A binder for this site on a bacterial GCN5-related N-acetyltransferase has to satisfy several kinds of chemistry at once. An exposed strand edge offers backbone hydrogen bonds, nonpolar side chains lie beside it among charged helical residues, and the N-terminus presents a cluster of small polar groups. Any of these groups that the binder covers must give up its contact with water.

The target sequence is: MSASDIAGLAVLYKQFWGEESSSQLMTQKFKELQNNPHYIFLSAVEGNRLVGSVQGIICEELYGECKPFLVIENLVVDRQRRRQGVGRSLIAEMEKAAIKHGCYQVLFITENHRTEAVNFYSSLGFRKDTHKGFKKQLI

The starting minibinder, 71 residues long, is: SDDDDGSPFVVSFEGNSPYIVVMNADESQMKNIKSYLRKVFKERGIPLEPVEVRLVDDGEEYTYTLDLSEN

The two are predicted to dock like this:
């Protein structure tokens, strides 16, 4: 991920979420996060164009052997590049990065009605029926 | 379709050290990677000098020195 990819990332987010993003605020935030070792940004690039992205957040643990875990957020792939293995490659590399950082597991939360996302992660070995995720909106 | 479309490549950075994953590191793909890295280094203010790149080509990792001073 680079700062020049942020405009393309905002486009990908609009494709998936339907909401506009502030490229200016995202650029400023990326400059803050890009040197933070707990944040992992993977980009899929075709030519010089961003066609996919995923964010990983390493969460430290104060339990047992204090092994961290990784939370996946914001996996997006250009609509016209789906079914070409981009999403699978992004997740595979994120899992490798998690293992390299000593993470014992990877997790994420998605909305139940997103059947394509649920099927995609299930096909990658994520178990959907062993845990429950709870979300509370604060604003 | 155009031969310079190339397959997508995955990229990340450890500091200023690029990590690249490709399905096939052919000449066209290496040109695309170089173009992308030149863009990023210019944005970060890093001199366009030869850089050591960790590159995974079809599951095999190797270190590659890429000269960013050329187009």
């Amino acid at each position: 991920m680079s700062a020049s990819d942020i405009a393309g990332l905002a486009v990908l987010y609009k494709q998936f979420w339907g909401e506009e993003s502030s490229s200016q605020l995202m650029t400023q935030k990326f400059k803050e996060l890009q040197n933070n070792p707990h944040y992992i940004f993977l980009s899929a690039v075709e030519g010089n164009r961003l066609v996919g992205s995923v964010q990983g957040i390493i969460c430290e643990e104060l339990y047992g052997e204090c092994k961290p875990f990784l939370v996946i957020e914001n996996l997006v792939v250009d609509r016209q590049r789906r079914r070409q293995g981009v999403g699978r490659s992004l997740i595979a590399e994120m899992e490798k990065a998690a293992i390299k950082h000593g993470c014992y597991q990877v997790l994420f939360i998605t909305e139940n009605h997103r059947t394509e996302a649920v099927n995609f992660y299930s096909s990658l070995g994520f178990r959907k029926d062993t845990h429950k995720g709870f979300k509370k909106q604060l604003i | 379709s155009d031969d310079d479309d190339g397959s997508p490549f995955v990229v990340s950075f450890e500091g200023n050290s690029p990590y690249i994953v490709v399905m096939n590191a052919d000449e066209s793909q290496m040109k695309n990677i170089k173009s992308y890295l030149r863009k990023v280094f210019k944005e970060r203010g890093i001199p366009l000098e030869p850089v050591e790149v960790r590159l995974v080509d079809d599951g095999e990792e190797y270190t590659y020195t890429l000269d960013l001073s050329e187009n």

Nothing here was tested at the bench: all structures and effects on binding are a model's predictions.

At the outset, the binder's first strand pairs with the target's strand at Ser43 and Val45, while its second helix lies along the target's N-terminus and the loop at Gly47 and Asn48. Each design makes replacements in the binder and is compared with the parent sequence, the best one so far.

The first design, E14Q, gives a predicted loss. In the binder's first strand, Glu14 only grazes the target's Lys100, whereas Gln14 hydrogen-bonds to it. The amide lacks the negative charge that complements lysine, which may matter more than the new bond. Binder Lys39 also loses its hydrogen bond to the backbone of target Asn48.

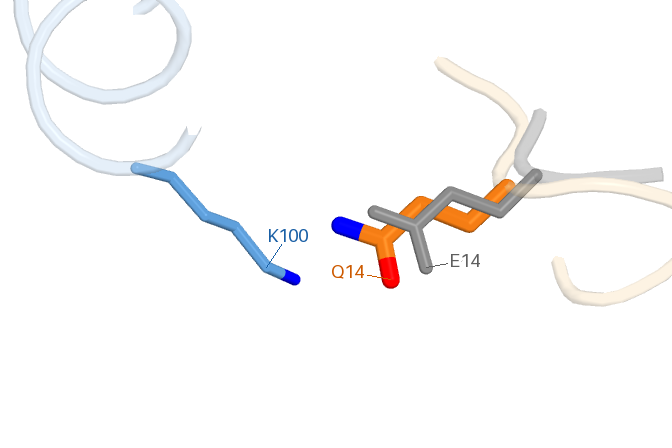
E14Q beside Lys100, with the old side chain in gray, the new one in orange and the target's residues in blue. The close-ups each come from a single predicted structure, whose polar contacts are dashed; the text goes by what most predictions agree on, which may be fewer bonds.

V10E, in the same strand, is expected to be a much weaker binder. Val10 rests against the target's Leu90, and with glutamate in its place no reliable complex emerges. Burying a carboxylate against leucine, close to the target's own Glu93, is probably too costly.

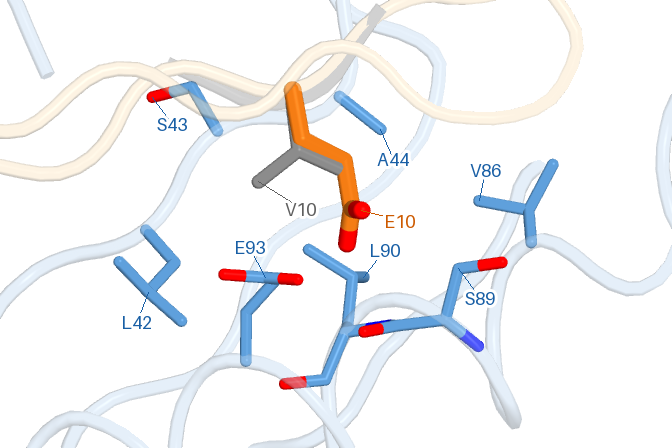
V10E among the target's Leu42, Ala44, Leu90 and Glu93.

With P8T, the result is a predicted loss. Pro8, in the loop leading into the first strand, sits against the target's Glu46, Val51 and Val86. Threonine only brushes these residues, and its hydroxyl seems a poor match for the valines. Farther away, binder Tyr19 loses its hydrogen bond to target Glu93.

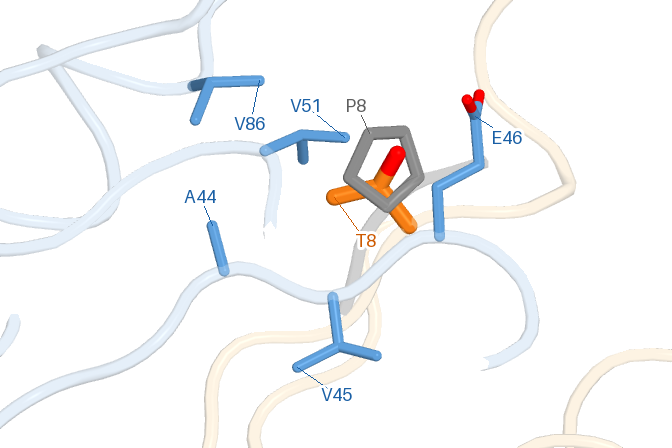
P8T near the target's Glu46, Val51 and Val86.

V10I brings a predicted gain. Isoleucine keeps valine's contact with target Leu90 and extends it to Ser89 and Glu93 on the same helix. The extra carbon plausibly fills spare room while preserving the nonpolar, β-branched character that suits a strand. Although binder Asn32 eases away from target Gly47, this design becomes the parent sequence.

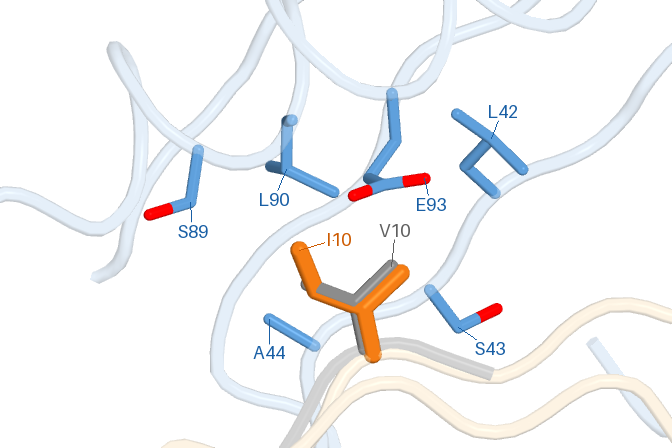
V10I facing the target's Ser89, Leu90 and Glu93.

N32T, in the binder's second helix, produces a large predicted loss. Threonine sits more closely against target Gly47 than asparagine does, but binder Tyr36 no longer leans on target Asp5. A β-branched residue may disturb this helix, though the contacts alone do not account for so large an effect.

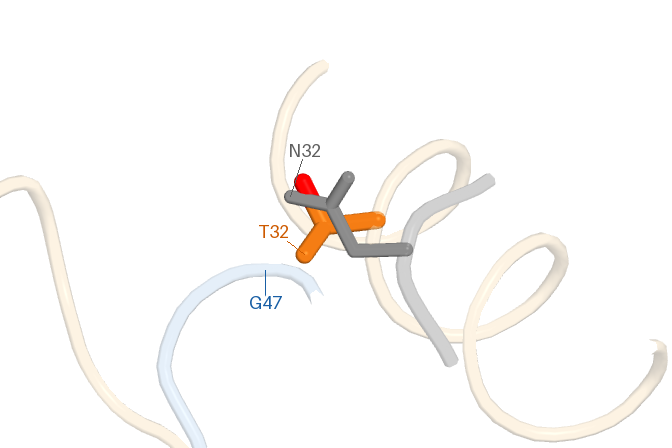
N32T next to the target's Gly47.

V40S is expected to be a stronger binder. Farther along that helix, Val40 merely presses against the target's Ser2, while Ser40 hydrogen-bonds to it. Binder Tyr36 now bonds to the side chain and backbone of Ser2 too, and binder Asn32 returns to target Gly47, though the salt bridge from binder Lys39 to target Asp5 disappears. A small polar residue appears to suit the polar N-terminus better. The parent sequence now carries V10I and V40S.

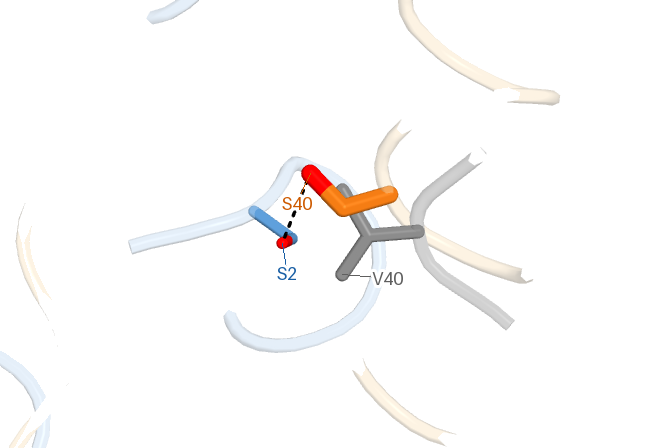
V40S beside the target's Ser2.

Combining S12N, V21P and R44A leads to a large predicted loss. In the first strand, Asn12 makes firmer contact with target Leu42 than serine does. In the second, Pro21 touches target Glu93 as valine does, but lacks the backbone NH that a strand normally uses. In the second helix, Ala44 cannot make arginine's hydrogen bond to the backbone of target Met1. Binder Tyr36 also loses its bonds to target Ser2, and binder Val11 its side-chain contact with target Ser43. This design cannot show which replacement is responsible.

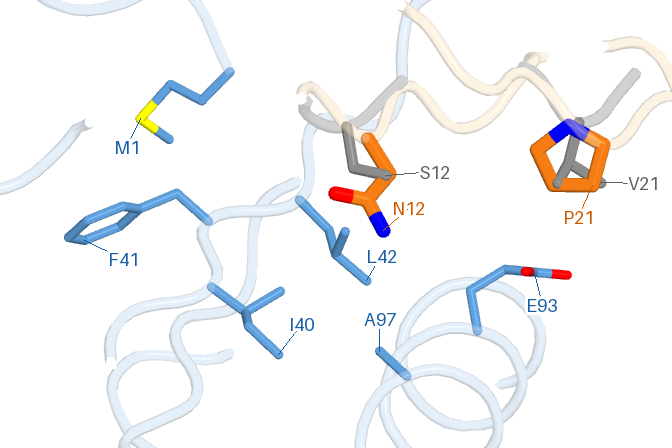
S12N and V21P, with target residues including Met1, Leu42 and Glu93.

For V11L, the predicted loss is large. Both residues pair with target Ser43 through the backbone, but only valine also holds its side chain against that serine. Leucine branches one carbon farther out, and the inference is that its shape fits poorly beside the paired strands.

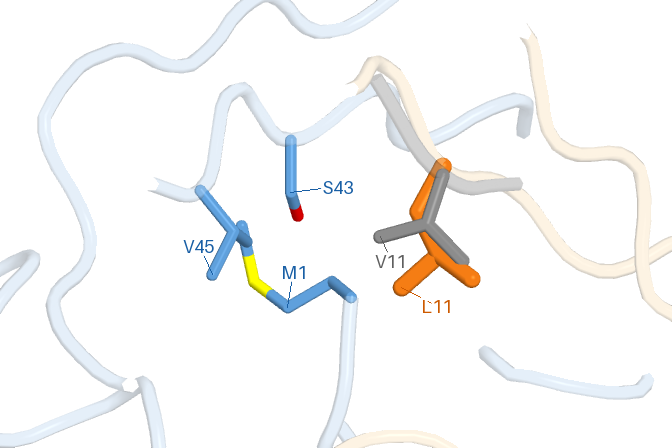
V11L near the target's Met1, Ser43 and Val45.

V11Y, at the same position, leaves predicted binding about unchanged. Tyrosine retains both kinds of contact with target Ser43, lies against Met1 and Val45, and hydrogen-bonds to Ser2 and Asp5. A backbone bond to Met1 also forms, so there is evidently room for a large residue here. Meanwhile binder Pro8 slips off target Glu46 and Val51, and binder Asn32 off Gly47, which may offset the additions. The parent sequence keeps valine.

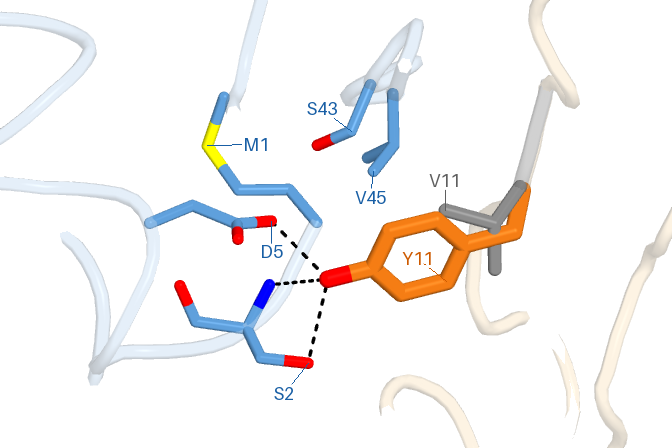
V11Y among the target's Met1, Ser2, Asp5, Ser43 and Val45.

V22T makes no appreciable difference to predicted binding. Neither side chain at this second-strand position has a lasting contact with the target, and threonine preserves valine's branched shape. The replacement is set aside.

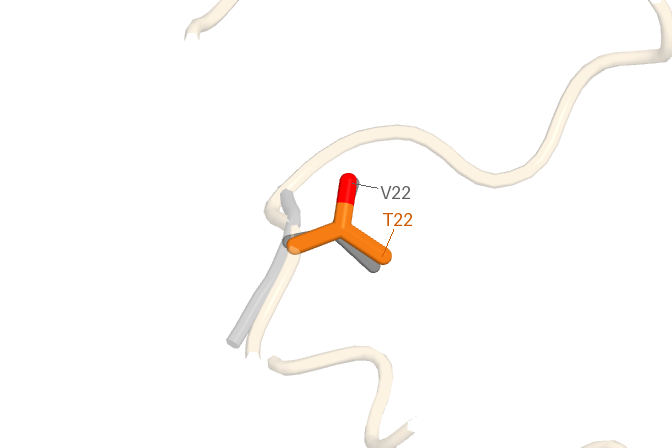
V22T, with no target residue close enough to be drawn.

The F13V design is expected to bind far more weakly. In the parent sequence, the ring of Phe13 extends from the first strand to the target's Met1; with valine, the complex cannot be placed with confidence. Aromatic rings make good partners for methionine, and the shorter side chain may leave a gap there or within the binder itself.

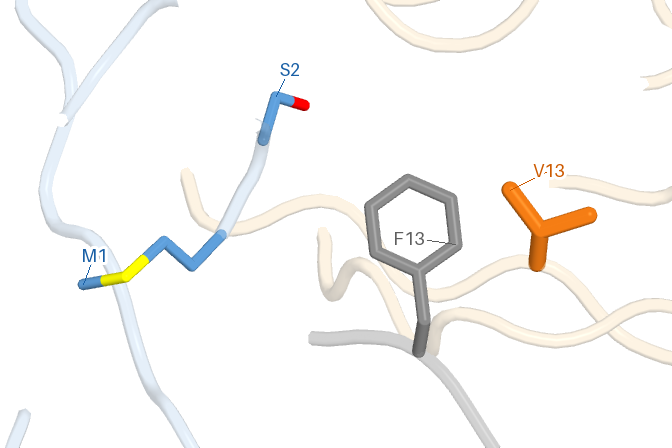
F13V laid onto the earlier design's pose, beside the target's Met1 and Ser2.

P8I is neutral for predicted binding. Isoleucine covers target Glu46 and Val51 just as proline does, suggesting that this loop position needs a nonpolar surface more than a rigid ring. Proline stays in the parent sequence.

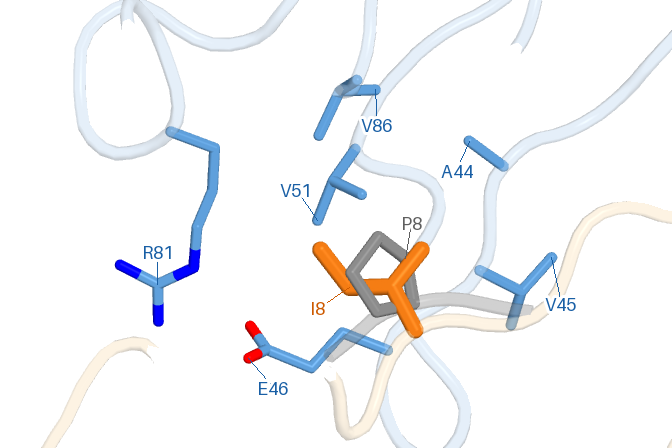
P8I near the target's Glu46, Val51 and Val86.

S40T yields neither a predicted gain nor a loss. Threonine touches target Ser2 without serine's hydrogen bond, and binder Tyr36 loses its bond to the Ser2 side chain. New bonds from binder Lys39 to target Ser4 and from binder Glu43 to Ser2 may compensate. The direct bond from position 40 thus seems dispensable when the surrounding polar network can rearrange. Serine is retained.

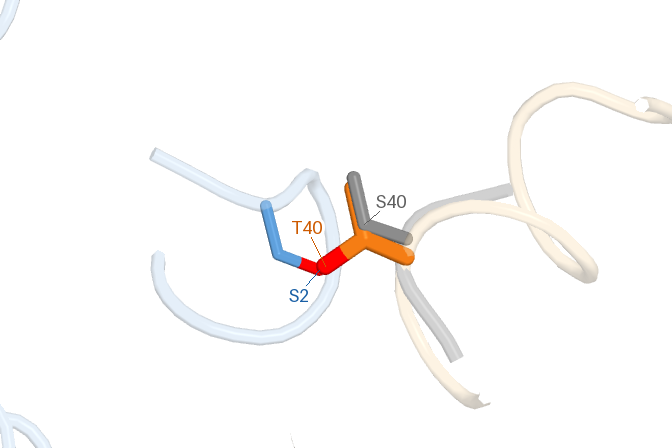
S40T beside the target's Ser2.

A large predicted loss follows E43R. Binder Glu43, in the second helix, hydrogen-bonds to the backbone of target Ala3 and Ser4 and to the Ser4 hydroxyl. These residues begin a helix, where free backbone NH groups welcome a carboxylate. Arginine, a positively charged donor, cannot play that part and simply lies against Ser4. Binder Tyr36 and Arg44 also lose bonds to the target's N-terminus.

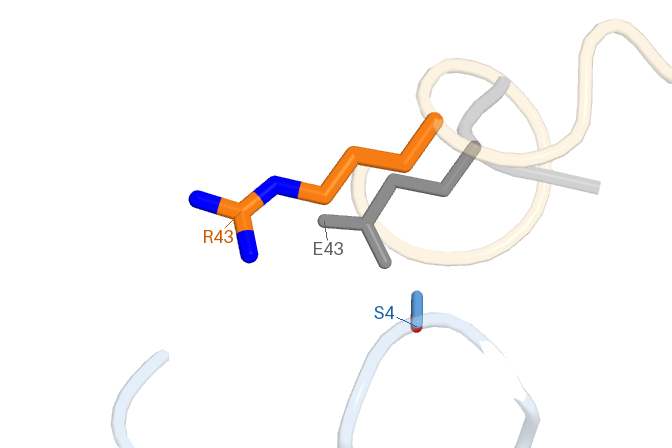
E43R at the target's Ser4, with the old binder laid onto the new pose.

R54T is expected to bind about as well as the parent sequence. Arg54, in the binder's third strand, lies near the like charge of target Lys100, while threonine makes no persistent contact. Any repulsion is probably mild, perhaps because water screens it, and arginine remains.

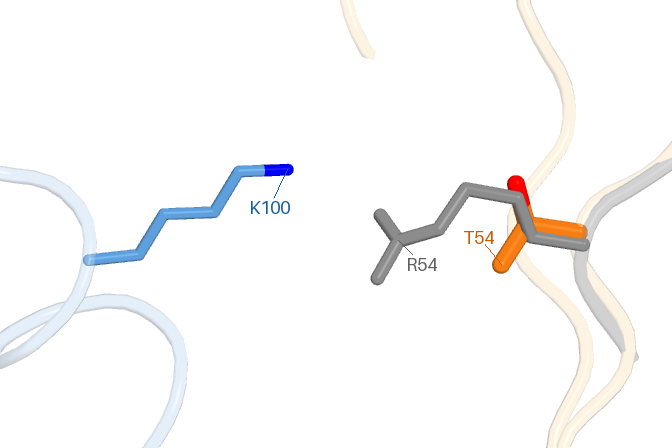
R54T near the target's Lys100.

R44E carries a large predicted loss. The helical Arg44 donates a hydrogen bond to the backbone of target Met1; glutamate instead bonds to Ser2 and the backbone of Ala3 and Ser4. Despite these new contacts, binder Glu14 loses a salt bridge to target Lys100, and binder Val11 and Val21 lose side-chain contact with target Ser43 and Glu93, respectively. The local bonds appear to come at the expense of the wider fit.

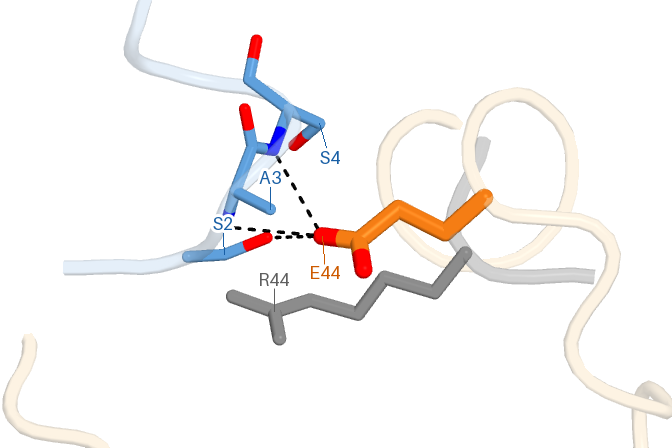
R44E beside the target's Ser2, Ala3 and Ser4, with the old binder laid onto the new pose.

With P8V, predicted binding holds steady. Valine maintains proline's contacts with target Glu46 and Val51 and also reaches Ala44. It has nearly the shape of threonine, which supports the idea that polarity caused the earlier loss here. The parent sequence is unchanged.

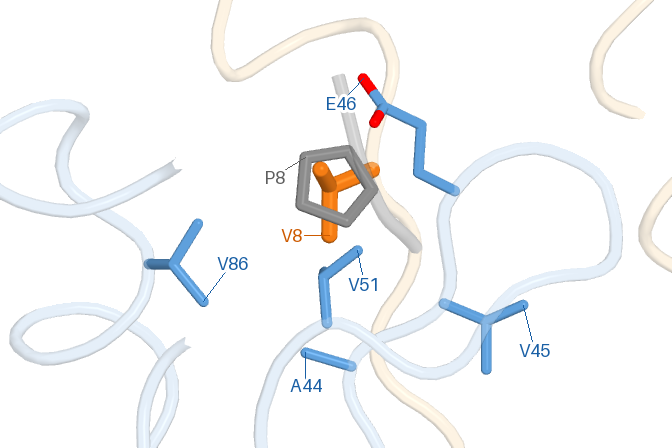
P8V near the target's Ala44, Glu46 and Val51.

R44H is expected to be a far weaker binder. Histidine gives up arginine's bond to target Met1 and only skims Ala3. As with glutamate, the salt bridge from binder Glu14 to target Lys100 and the side-chain contact of binder Val11 with target Ser43 disappear. Arginine's reach and positive charge may help keep the binder seated, which would also fit the design containing R44A.

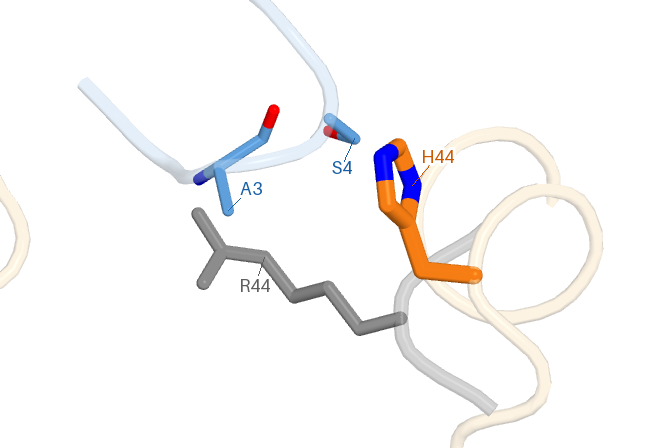
R44H near the target's Ala3 and Ser4, with the old binder laid onto the new pose.

Together, P8I, V11Y and V22T give a predicted gain. Ile8 touches target Glu46 and Val86, where proline touches Glu46 and Val51. Tyr11 keeps the pairing with target Ser43, lies against Met1 and Val45, and hydrogen-bonds to Ser2 and Asp5, while Thr22 stays clear of the target. Binder Tyr36 leaves target Ser2 and settles against Asn48. Each replacement is neutral alone, so the gain belongs to the combination; possibly isoleucine preserves a loop contact that proline loses when tyrosine is present. All three are kept.

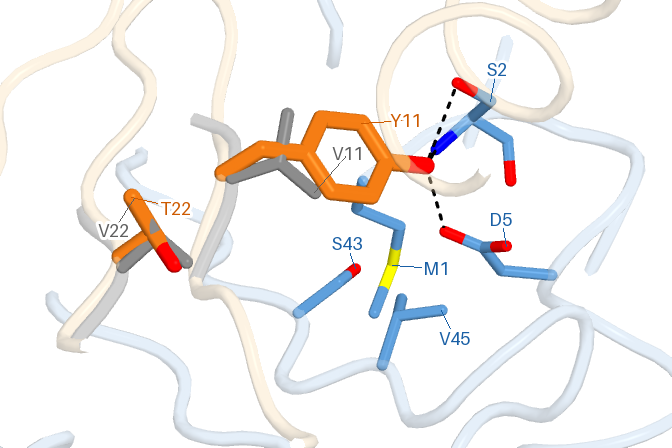
V11Y and V22T, with the target's Met1, Ser2, Asp5, Ser43 and Val45.

This design is the best overall. It carries P8I, V10I, V11Y, V22T and V40S, has a confidently modelled interface, and is expected to be a much stronger binder than the starting design.

Its sequence is: SDDDDGSIFIYSFEGNSPYIVTMNADESQMKNIKSYLRKSFKERGIPLEPVEVRLVDDGEEYTYTLDLSEN

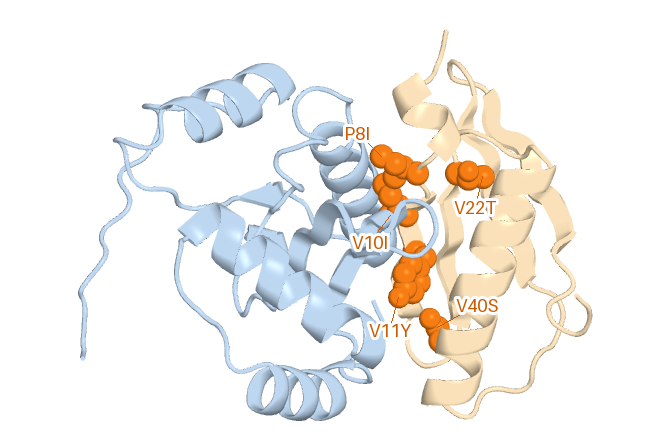
The final complex, with the target in pale blue, the binder in pale orange and the side chains that differ from the start as orange spheres.

The predictions favor a binder strand that pairs through Phe9 and position 11 with the target's Val45 and Ser43, flanked by well-fitted nonpolar side chains. Binder position 10 does best with isoleucine against target Leu90, and position 8 accepts proline, valine or isoleucine. Position 11 takes valine or tyrosine, with tyrosine favored in the company of Ile8 and Thr22. Phe13 is worth keeping, as is Glu14 opposite target Lys100.

Along the binder's helix, the predictions favor Asn32, serine or threonine at position 40 beside target Ser2, and Glu43 at the start of the target's helix. Arg44 is also preferred, although its partner shifts from target Met1 to Gln34 and Asn35 in the best design. They disfavor an acid at position 10, a hydroxyl at 8, leucine at 11, valine at 13, glutamine at 14, threonine at 32, a reversed charge at 43 or 44, and histidine at 44. An added local contact is a poor guide when it loosens the fit elsewhere.